Researcher: A phenylalanine is the only aromatic residue in the first helix of the bacterial protein YrbA, our target. What does a nanobody need to fit the surface around it?

The target sequence is: MLDAEFIRARILEALPGSEVDVRDYTGTGDHYEARVVSPDFAGKAMVQQHQLVYAPLQQWLKSGELHALALKTYSPEQWKKLGTR

The starting nanobody is: EVQLLESGGGEVQPGGSLRLSCAASGFTFSSYYMSWYRQAPGKQREWVSTINKSGGTLYAESVKGRFTISRDNAKNTLYLQMSSLRAEDTAVYYCARLVRRPRSGFHTAEFVWGQGTLVTVKP

Structure prediction before any mutation:
């Protein structure tokens, strides 16, 4: 059964060195929000960053078990700029 | 202090079956999600299956219907029953525990891995 801890684990395994926050914000088990800070996002456009997060989750996105996954993705540099301004 | 020890690997013919075990110690086994991963030579480590604290299971599409993950919390043991084995299932199989670590308003992960047990599917 899919849950936030599993989604977080799949992302962290696929993108080592990342920091991840995943929430089941509706309580329904099929709508999640993920915030991901990853060195693998450096130099990539937002669409490319999102694709890196979707990749380890494709099985459940295709099946519909993961109905919605809202993403906020940042390189470490992007994250620093947000926190220091 | 946390230890995971896999066993049960070996050589088997295509279509055959094996049961892998992972003996866990040094932590409260029943409180954790547990997973199996595998790594074929020259490939990246690949997720196989996960079982949650209540016995709910998830499988990679490549093994769904052929592999069954289970746990015996009284024995601190994780299992993987493999059937209908194929050549592409040849790999070292690892048992894993994921520990979520809070960090600066986010979470990072620490994985605890076993030594691995080799499964070889041969004609």
């Amino acid at each position: 059964m899919l849950d936030a801890e599993f989604i977080r684990a799949r992302i962290l395994e696929a993108l080592p060195g990342s920091e991840v926050d995943v929430r089941d914000y509706t309580g329904t088990g099929d709508h999640y929000e993920a915030r991901v800070v990853s060195p693998d996002f450096a130099g990539k456009a937002m669409v490319q960053q999102h694709q890196l997060v979707y990749a380890p989750l494709q099985q459940w996105l295709k099946s519909g078990e993961l109905h919605a996954l809202a993403l906020k993705t940042y390189s470490p540099e992007q994250w620093k700029k947000l926190g220091t301004r | 202090e946390v230890q995971l020890l896999e066993s049960g690997g070996g050589e088997v013919q295509p279509g055959g079956s094996l049961r892998l075990s992972c003996a866990a110690s040094g932590f409260t086994f029943s409180s954790y999600y547990m997973s199996w991963y595998r790594q074929a030579p020259g490939k990246q480590r690949e997720w196989v299956s996960t079982i949650n604290k209540s016995g709910g299971t998830l499988y990679a599409e490549s093994v769904k219907g052929r592999f069954t993950i289970s746990r015996d919390n009284a024995k601190n043991t994780l299992y993987l029953q493999m059937s209908s084995l194929r050549a592409e299932d040849t790999a070292v199989y690892y048992c894993a525990r994921l520990v979520r670590r809070p960090r600066s308003g986010f979470h990072t992960a620490e994985f605890v891995w076993g030594q691995g047990t080799l499964v070889t599917v041969k004609p």

Modeller: The structures and binding outcomes here are all computed, so experiments might show something different. Numbering runs sequentially along each chain. Each variant is compared with the template, the best design so far.

Researcher: In CDR1, Y33 hydrogen-bonds to target D3 and lies against D3 and E5. What does Y33R do?

Modeller: It gives a poorer predicted binder, with no reliable pose. Arginine might seem suited to two acidic neighbours, but opposite charge is apparently not enough.

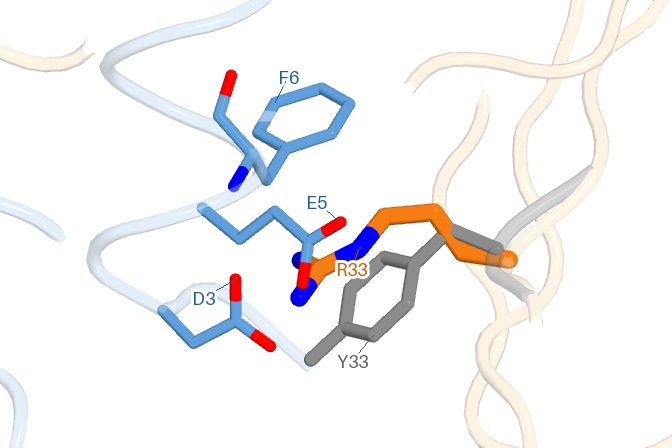
Y33R is overlaid on the template's pose, with the old side chain gray, the new one orange, and target D3, E5 and F6 blue. Each close-up shows one of several predicted models, with close polar atoms joined by dashes; the text goes by what most predictions agree on, which may be fewer bonds.

Researcher: What about L58A/A109T/F111I? L58 in CDR2 touches target M1, L2 and F6, while A109 and F111 in CDR3 meet target L12 and E13, respectively.

Modeller: That variant ranks lower, and its placement is uncertain. Alanine may cover too little of the hydrophobic patch, though no single swap can be blamed.

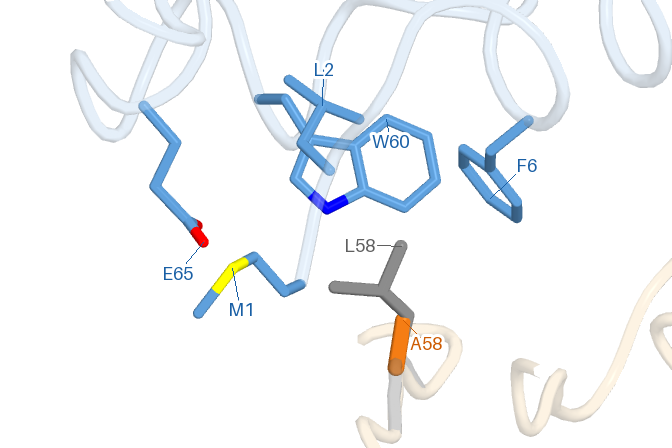
L58A is overlaid on the template's pose near target M1, L2, F6 and W60.

Researcher: And Y33M, replacing that tyrosine beside target D3 and E5?

Modeller: It is a far better predicted binder and becomes the template. M33 rests on target E5, F6 and A9. Binder N52 gains a hydrogen bond to E5 and contact with F6, L58 reaches target R10, and W47 leaves F6. A slimmer, nonpolar side chain probably fits this helix face more closely.

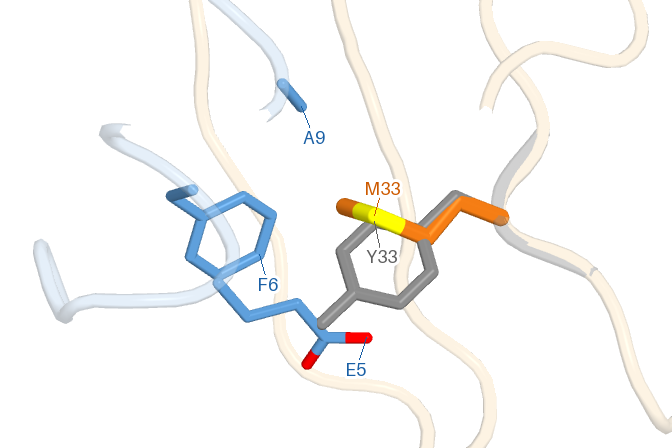
Y33M is shown in the new pose with target E5, F6 and A9.

Researcher: M33 now sits on that helix, G56 grazes target F6, and L58 contacts target L2, F6, R10 and W60. How does M33I/G56N/L58A fare?

Modeller: The calculation strongly disfavors it and finds no dependable pose. Both variants carrying L58A rank lower, which hints that leucine's bulk matters, but neither isolates it.

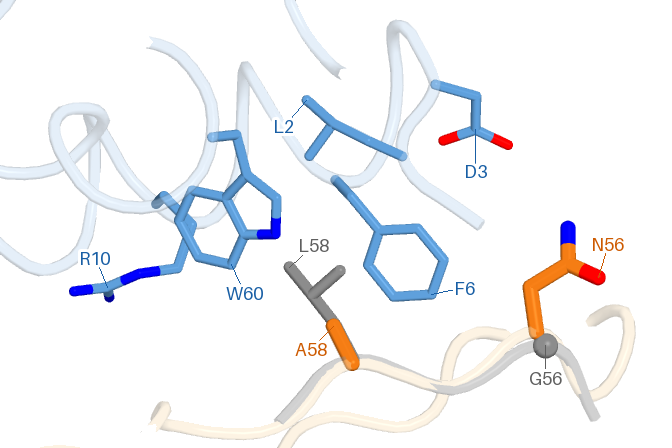
L58A and G56N are overlaid on the template's pose near target L2, F6, R10 and W60.

Researcher: Take N52P/Y59K/F111R. N52 bonds to target E5 and touches F6, the Y59 backbone bonds to target Q59, and F111 leans on target E13.

Modeller: Together they are predicted to be very damaging, leaving no trustworthy placement. Proline cannot supply asparagine's side-chain hydrogen bond and may distort CDR2, although the other swaps could contribute.

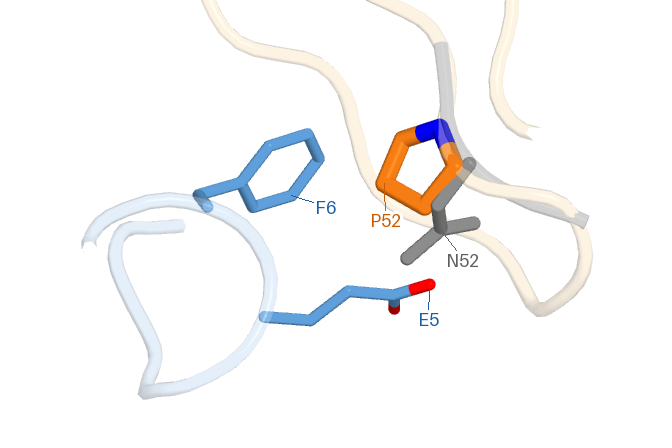
N52P is overlaid on the template's pose beside target E5 and F6.

Researcher: In CDR3, H107 lies against target R8 and pairs backbone to backbone with target V20. What happens with H107Y?

Modeller: It ranks far lower, without a convincing pose. The larger ring may be hard to accommodate in this template, but the contacts do not establish why.

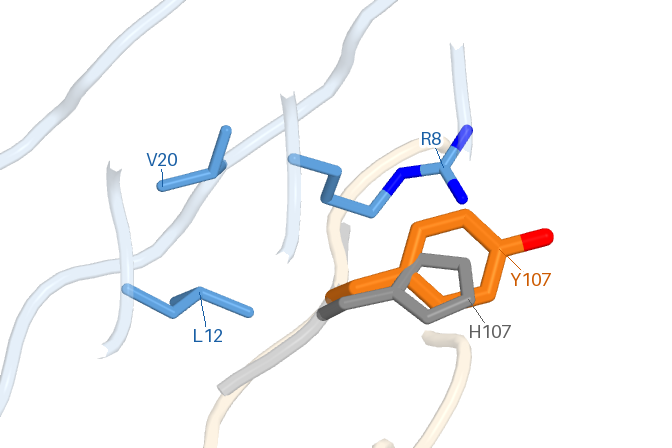
H107Y is shown with target R8, L12 and V20.

Researcher: And T57I/G105S? T57 shares a backbone hydrogen bond with target M1, and G105 just brushes target V20 and D21.

Modeller: The pair is predicted to be very harmful, and the complex is uncertain. Glycine may allow a loop shape that serine resists, though the swap at 57 could equally be responsible.

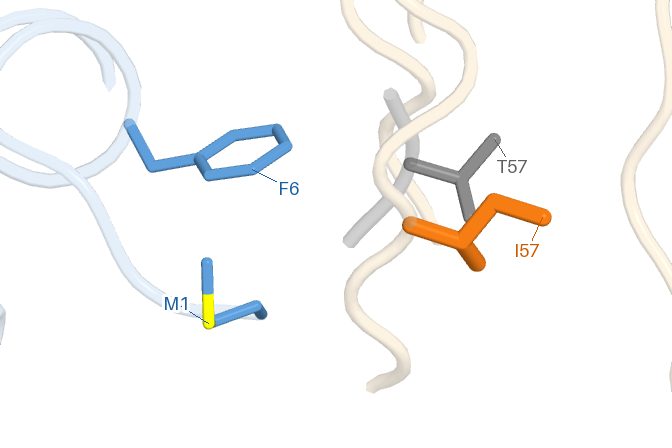
T57I is shown with target M1 and F6.

Researcher: R100 has no consistent target contact in this template, and F111 rests on target E13. What does R100L/F111I do?

Modeller: It is predicted to be advantageous, and both swaps join M33 in the template. L100 touches target A9, while I111 keeps the E13 contact. Binder H107 gains a hydrogen bond to target R8, and binder E61 loses one to target Q59. Leucine plausibly suits the small nonpolar A9 and removes a positive charge near R8, but its effect is not isolated.

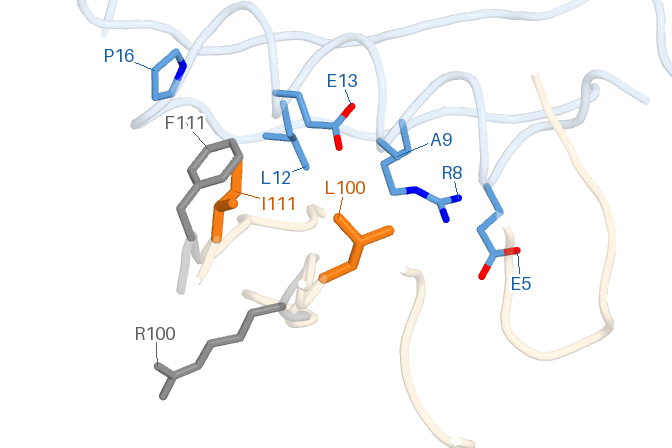
R100L and F111I are shown with target R8, A9, L12 and E13.

Researcher: Consider L98R/G105R/F106N. L98 touches target A9 and E13, and G105 skims target D21 and R35. F106 spreads over target E19, V20, D21, R35, V37 and W79.

Modeller: This is a far poorer predicted binder that cannot be placed reliably. Losing the ring's broad cover of the strands is one likely cost, and fitting in two arginines may be another.

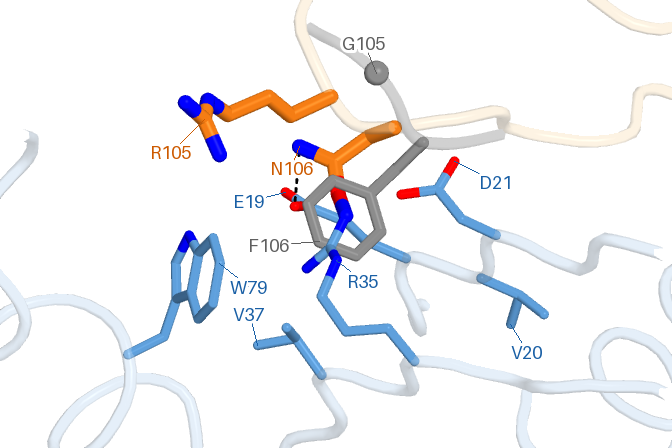
F106N and G105R are shown with target E19, V20, D21, R35, V37 and W79.

Researcher: What about F106I/H107Q? It replaces that same ring, along with the histidine bonded to target R8 and V20.

Modeller: It ranks far lower. I106 only grazes target E19. Q107 still bonds to R8 and touches E19, but loses the backbone pairing with V20. Binder R103 loses its salt bridge to E19, T108 also leaves E19, and L58 leaves target R10. The loop seems to lose its seat on the strands, even with a hydrophobic residue at 106.

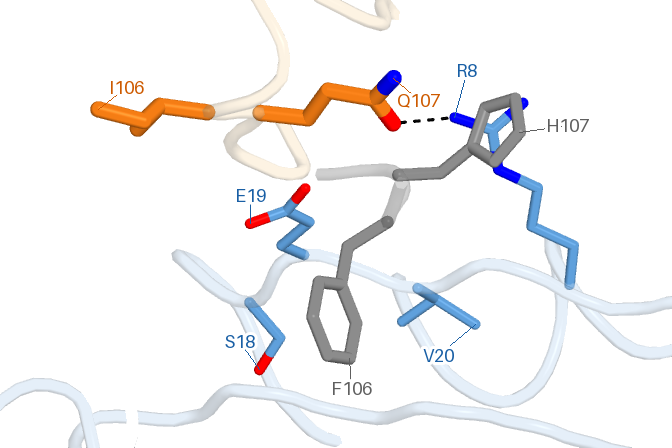
F106I and H107Q are shown in the new pose with target R8, S18, E19 and V20.

Researcher: Binder S35 hydrogen-bonds to target E13. How does S35T compare?

Modeller: It is predicted to be tolerated, ranking about level, so the template stays. T35 keeps the bond, presumably because either hydroxyl serves, although L58 loses contact with target R10.

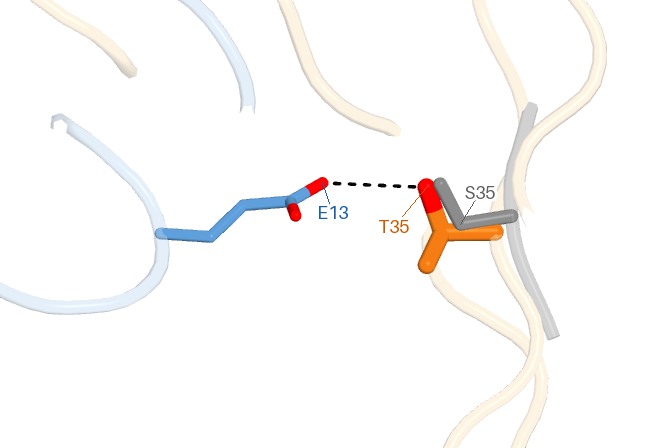
S35T is shown with target E13.

Researcher: And Y59F/I111L, where Y59 bonds through its backbone to target Q59 and I111 touches target E13?

Modeller: The pair is predicted to be harmless but brings no gain, and is not kept. Both contacts persist, though L58 leaves target R10 and R103 loses its salt bridge to target E19. A backbone bond needs no tyrosine hydroxyl, and leucine resembles isoleucine, which may explain the tie.

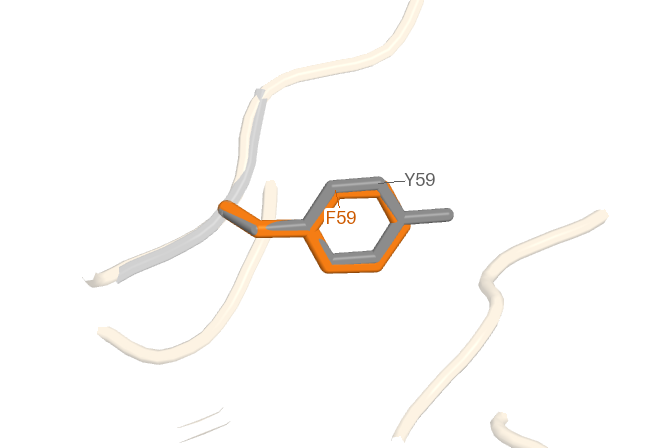
Y59F is shown with no target residue close enough to draw.

Researcher: S35L/L98H/F106T changes the hydroxyl bonded to target E13, the leucine on target A9 and E13, and the ring across the strands. What follows?

Modeller: It is strongly disfavored by the calculation, with no credible pose. Leucine cannot replace the hydrogen bond, and two hydrophobic side chains become more polar, so several losses may add up.

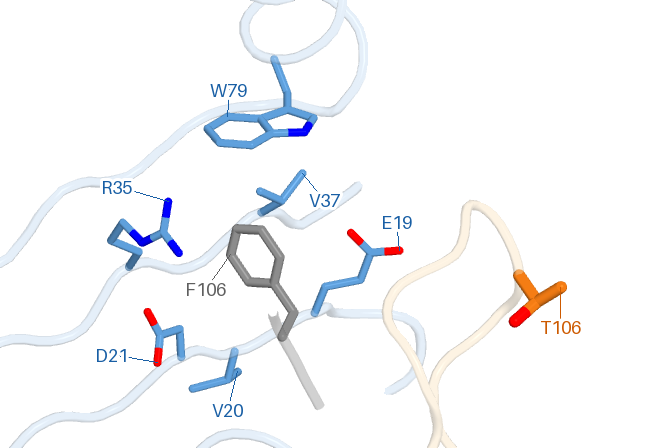
F106T is overlaid on the template's pose near target E19, V20, D21, R35, V37 and W79.

Researcher: What of M33Y/R103K? M33 covers target E5, F6 and A9, and R103 forms the salt bridge with target E19.

Modeller: That variant ranks lower. K103 preserves the bridge, while Y33 bonds to E5 and touches F6 but misses A9. Given the earlier comparison at 33, tyrosine is the likelier cause, despite its added hydrogen bond.

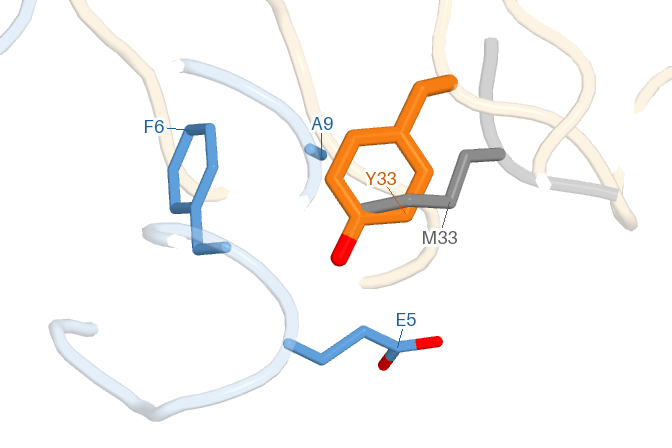
M33Y is shown with target E5, F6 and A9.

Researcher: Take M33I/H107Y/I111F. M33 lies on target E5, F6 and A9, H107 bonds to target R8 and V20, and I111 meets target E13.

Modeller: The combination is favored by the calculation and becomes the template. I33 touches E5 and A9, and F111 rests on E13. Y107 lies against R8 without a hydrogen bond and keeps the V20 pairing. Binder T50 gains a bond to E13, and N52 gains one to the backbone of target M1. Binder Y37, W47 and L58 lose packing against target E13, W60 and L2, respectively.

H107Y alone ranks far lower in an earlier template, so its effect seems to depend on other positions. The interface may settle differently here, but no one swap earns the credit.

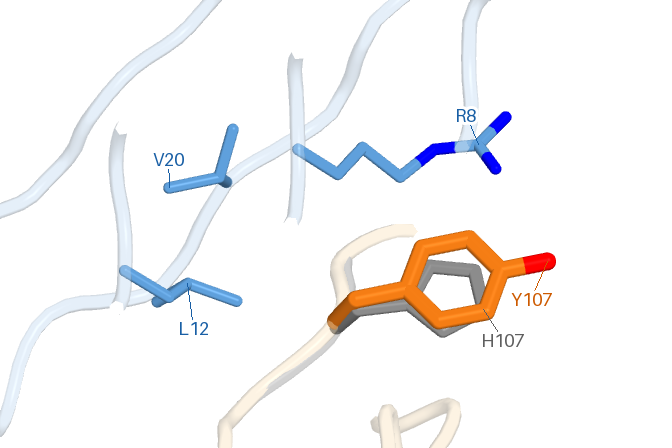
H107Y is shown beside target R8, L12 and V20.

Researcher: With F111 back against target E13, what does F111N do?

Modeller: It is predicted to be very damaging, and no reliable pose emerges. Phenylalanine, isoleucine and leucine can all serve here, suggesting a need for nonpolar bulk against the glutamate's carbon chain.

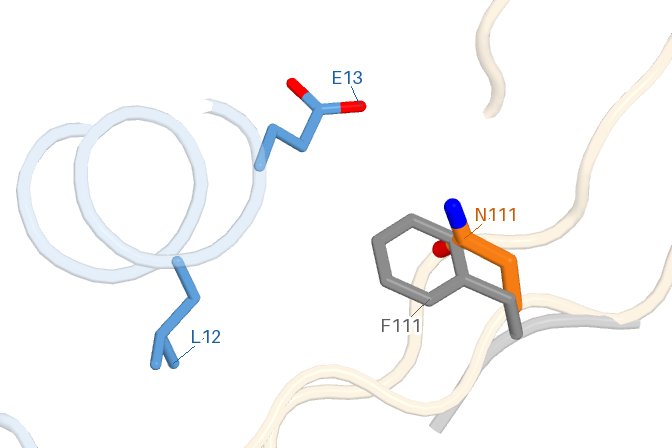
F111N is overlaid on the template's pose near target L12 and E13.

Researcher: And L58F/Y59W? L58 now contacts target R10, Q59 and W60, while binder Y59 scarcely reaches target Q59.

Modeller: It is a poorer predicted binder. F58 lies on target M1, L2 and F6, and the W59 backbone bonds to Q59. Binder Y37 and W47 regain packing, but S35 and T50 lose their hydrogen bonds to target E13. The larger rings may shift the binder at the expense of those bonds.

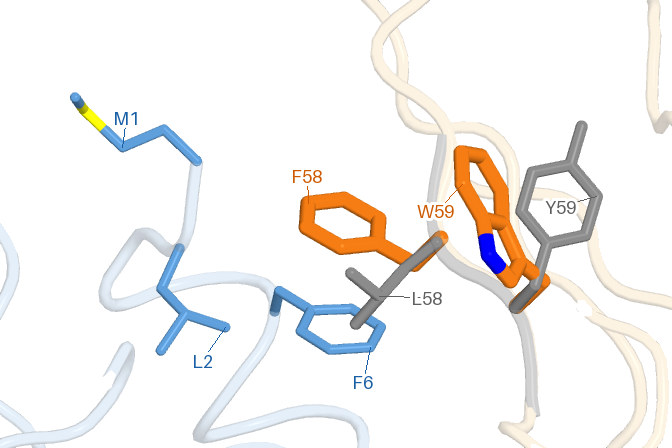
L58F and Y59W are shown in the new pose with target M1, L2 and F6.

Researcher: How about S35K/L58N/Y107F? S35 bonds to target E13, L58 touches target R10, Q59 and W60, and Y107 meets target R8 and V20.

Modeller: It ranks far lower, with its placement unresolved. Lysine may be too long for serine's space, and asparagine too polar at 58. Whether the tyrosine hydroxyl matters cannot be separated out.

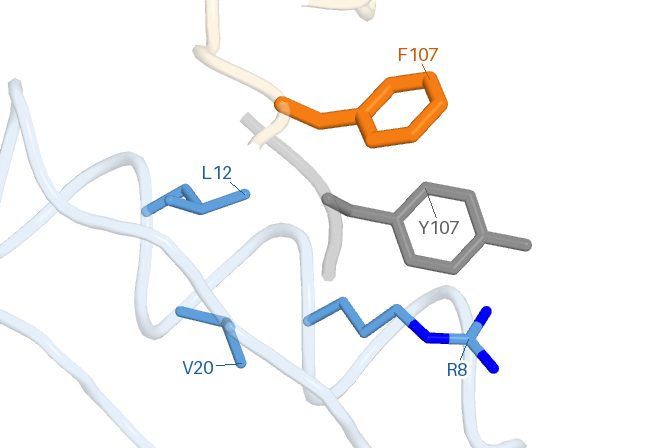
Y107F is overlaid on the template's pose near target R8, L12 and V20.

Researcher: Which design ranks highest overall?

Modeller: The one carrying Y33I/R100L/H107Y relative to the start. It is a far better predicted binder than the starting nanobody, with a confidently modelled interface.

Its sequence is: EVQLLESGGGEVQPGGSLRLSCAASGFTFSSYIMSWYRQAPGKQREWVSTINKSGGTLYAESVKGRFTISRDNAKNTLYLQMSSLRAEDTAVYYCARLVLRPRSGFYTAEFVWGQGTLVTVKP

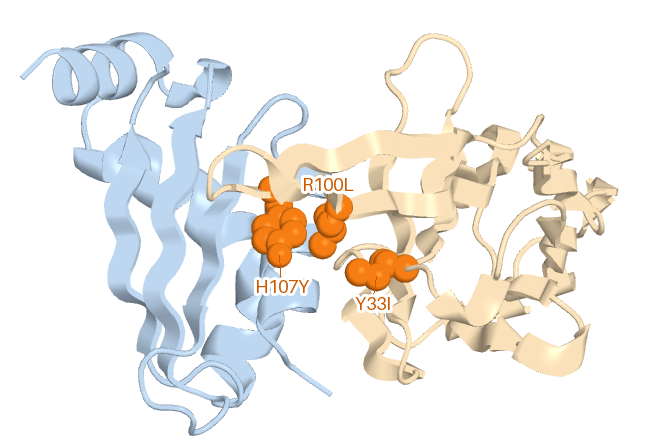
The final complex shows the target in pale blue and the binder in pale orange, with side chains that differ from the start as orange spheres.

Researcher: So what does this target want from a binder?

Modeller: Along the target's first helix, the predictions favor nonpolar side chains: methionine or isoleucine at binder position 33, and leucines at 98 and 100, all around target A9. Target E13 takes hydrogen bonds from the hydroxyls of binder S35, Y37 and T50, with a bulky hydrophobic residue at 111 alongside. Leucine at 58 covers target R10 and W60.

On the strands, they favor the broad contact of binder F106 and a backbone pairing between 107 and target V20, with histidine or tyrosine depending on the rest of the design. They disfavor arginine or tyrosine at 33 and asparagine at 111. Replacing L58, G105 or F106 also looks costly, though that evidence comes only from combined swaps.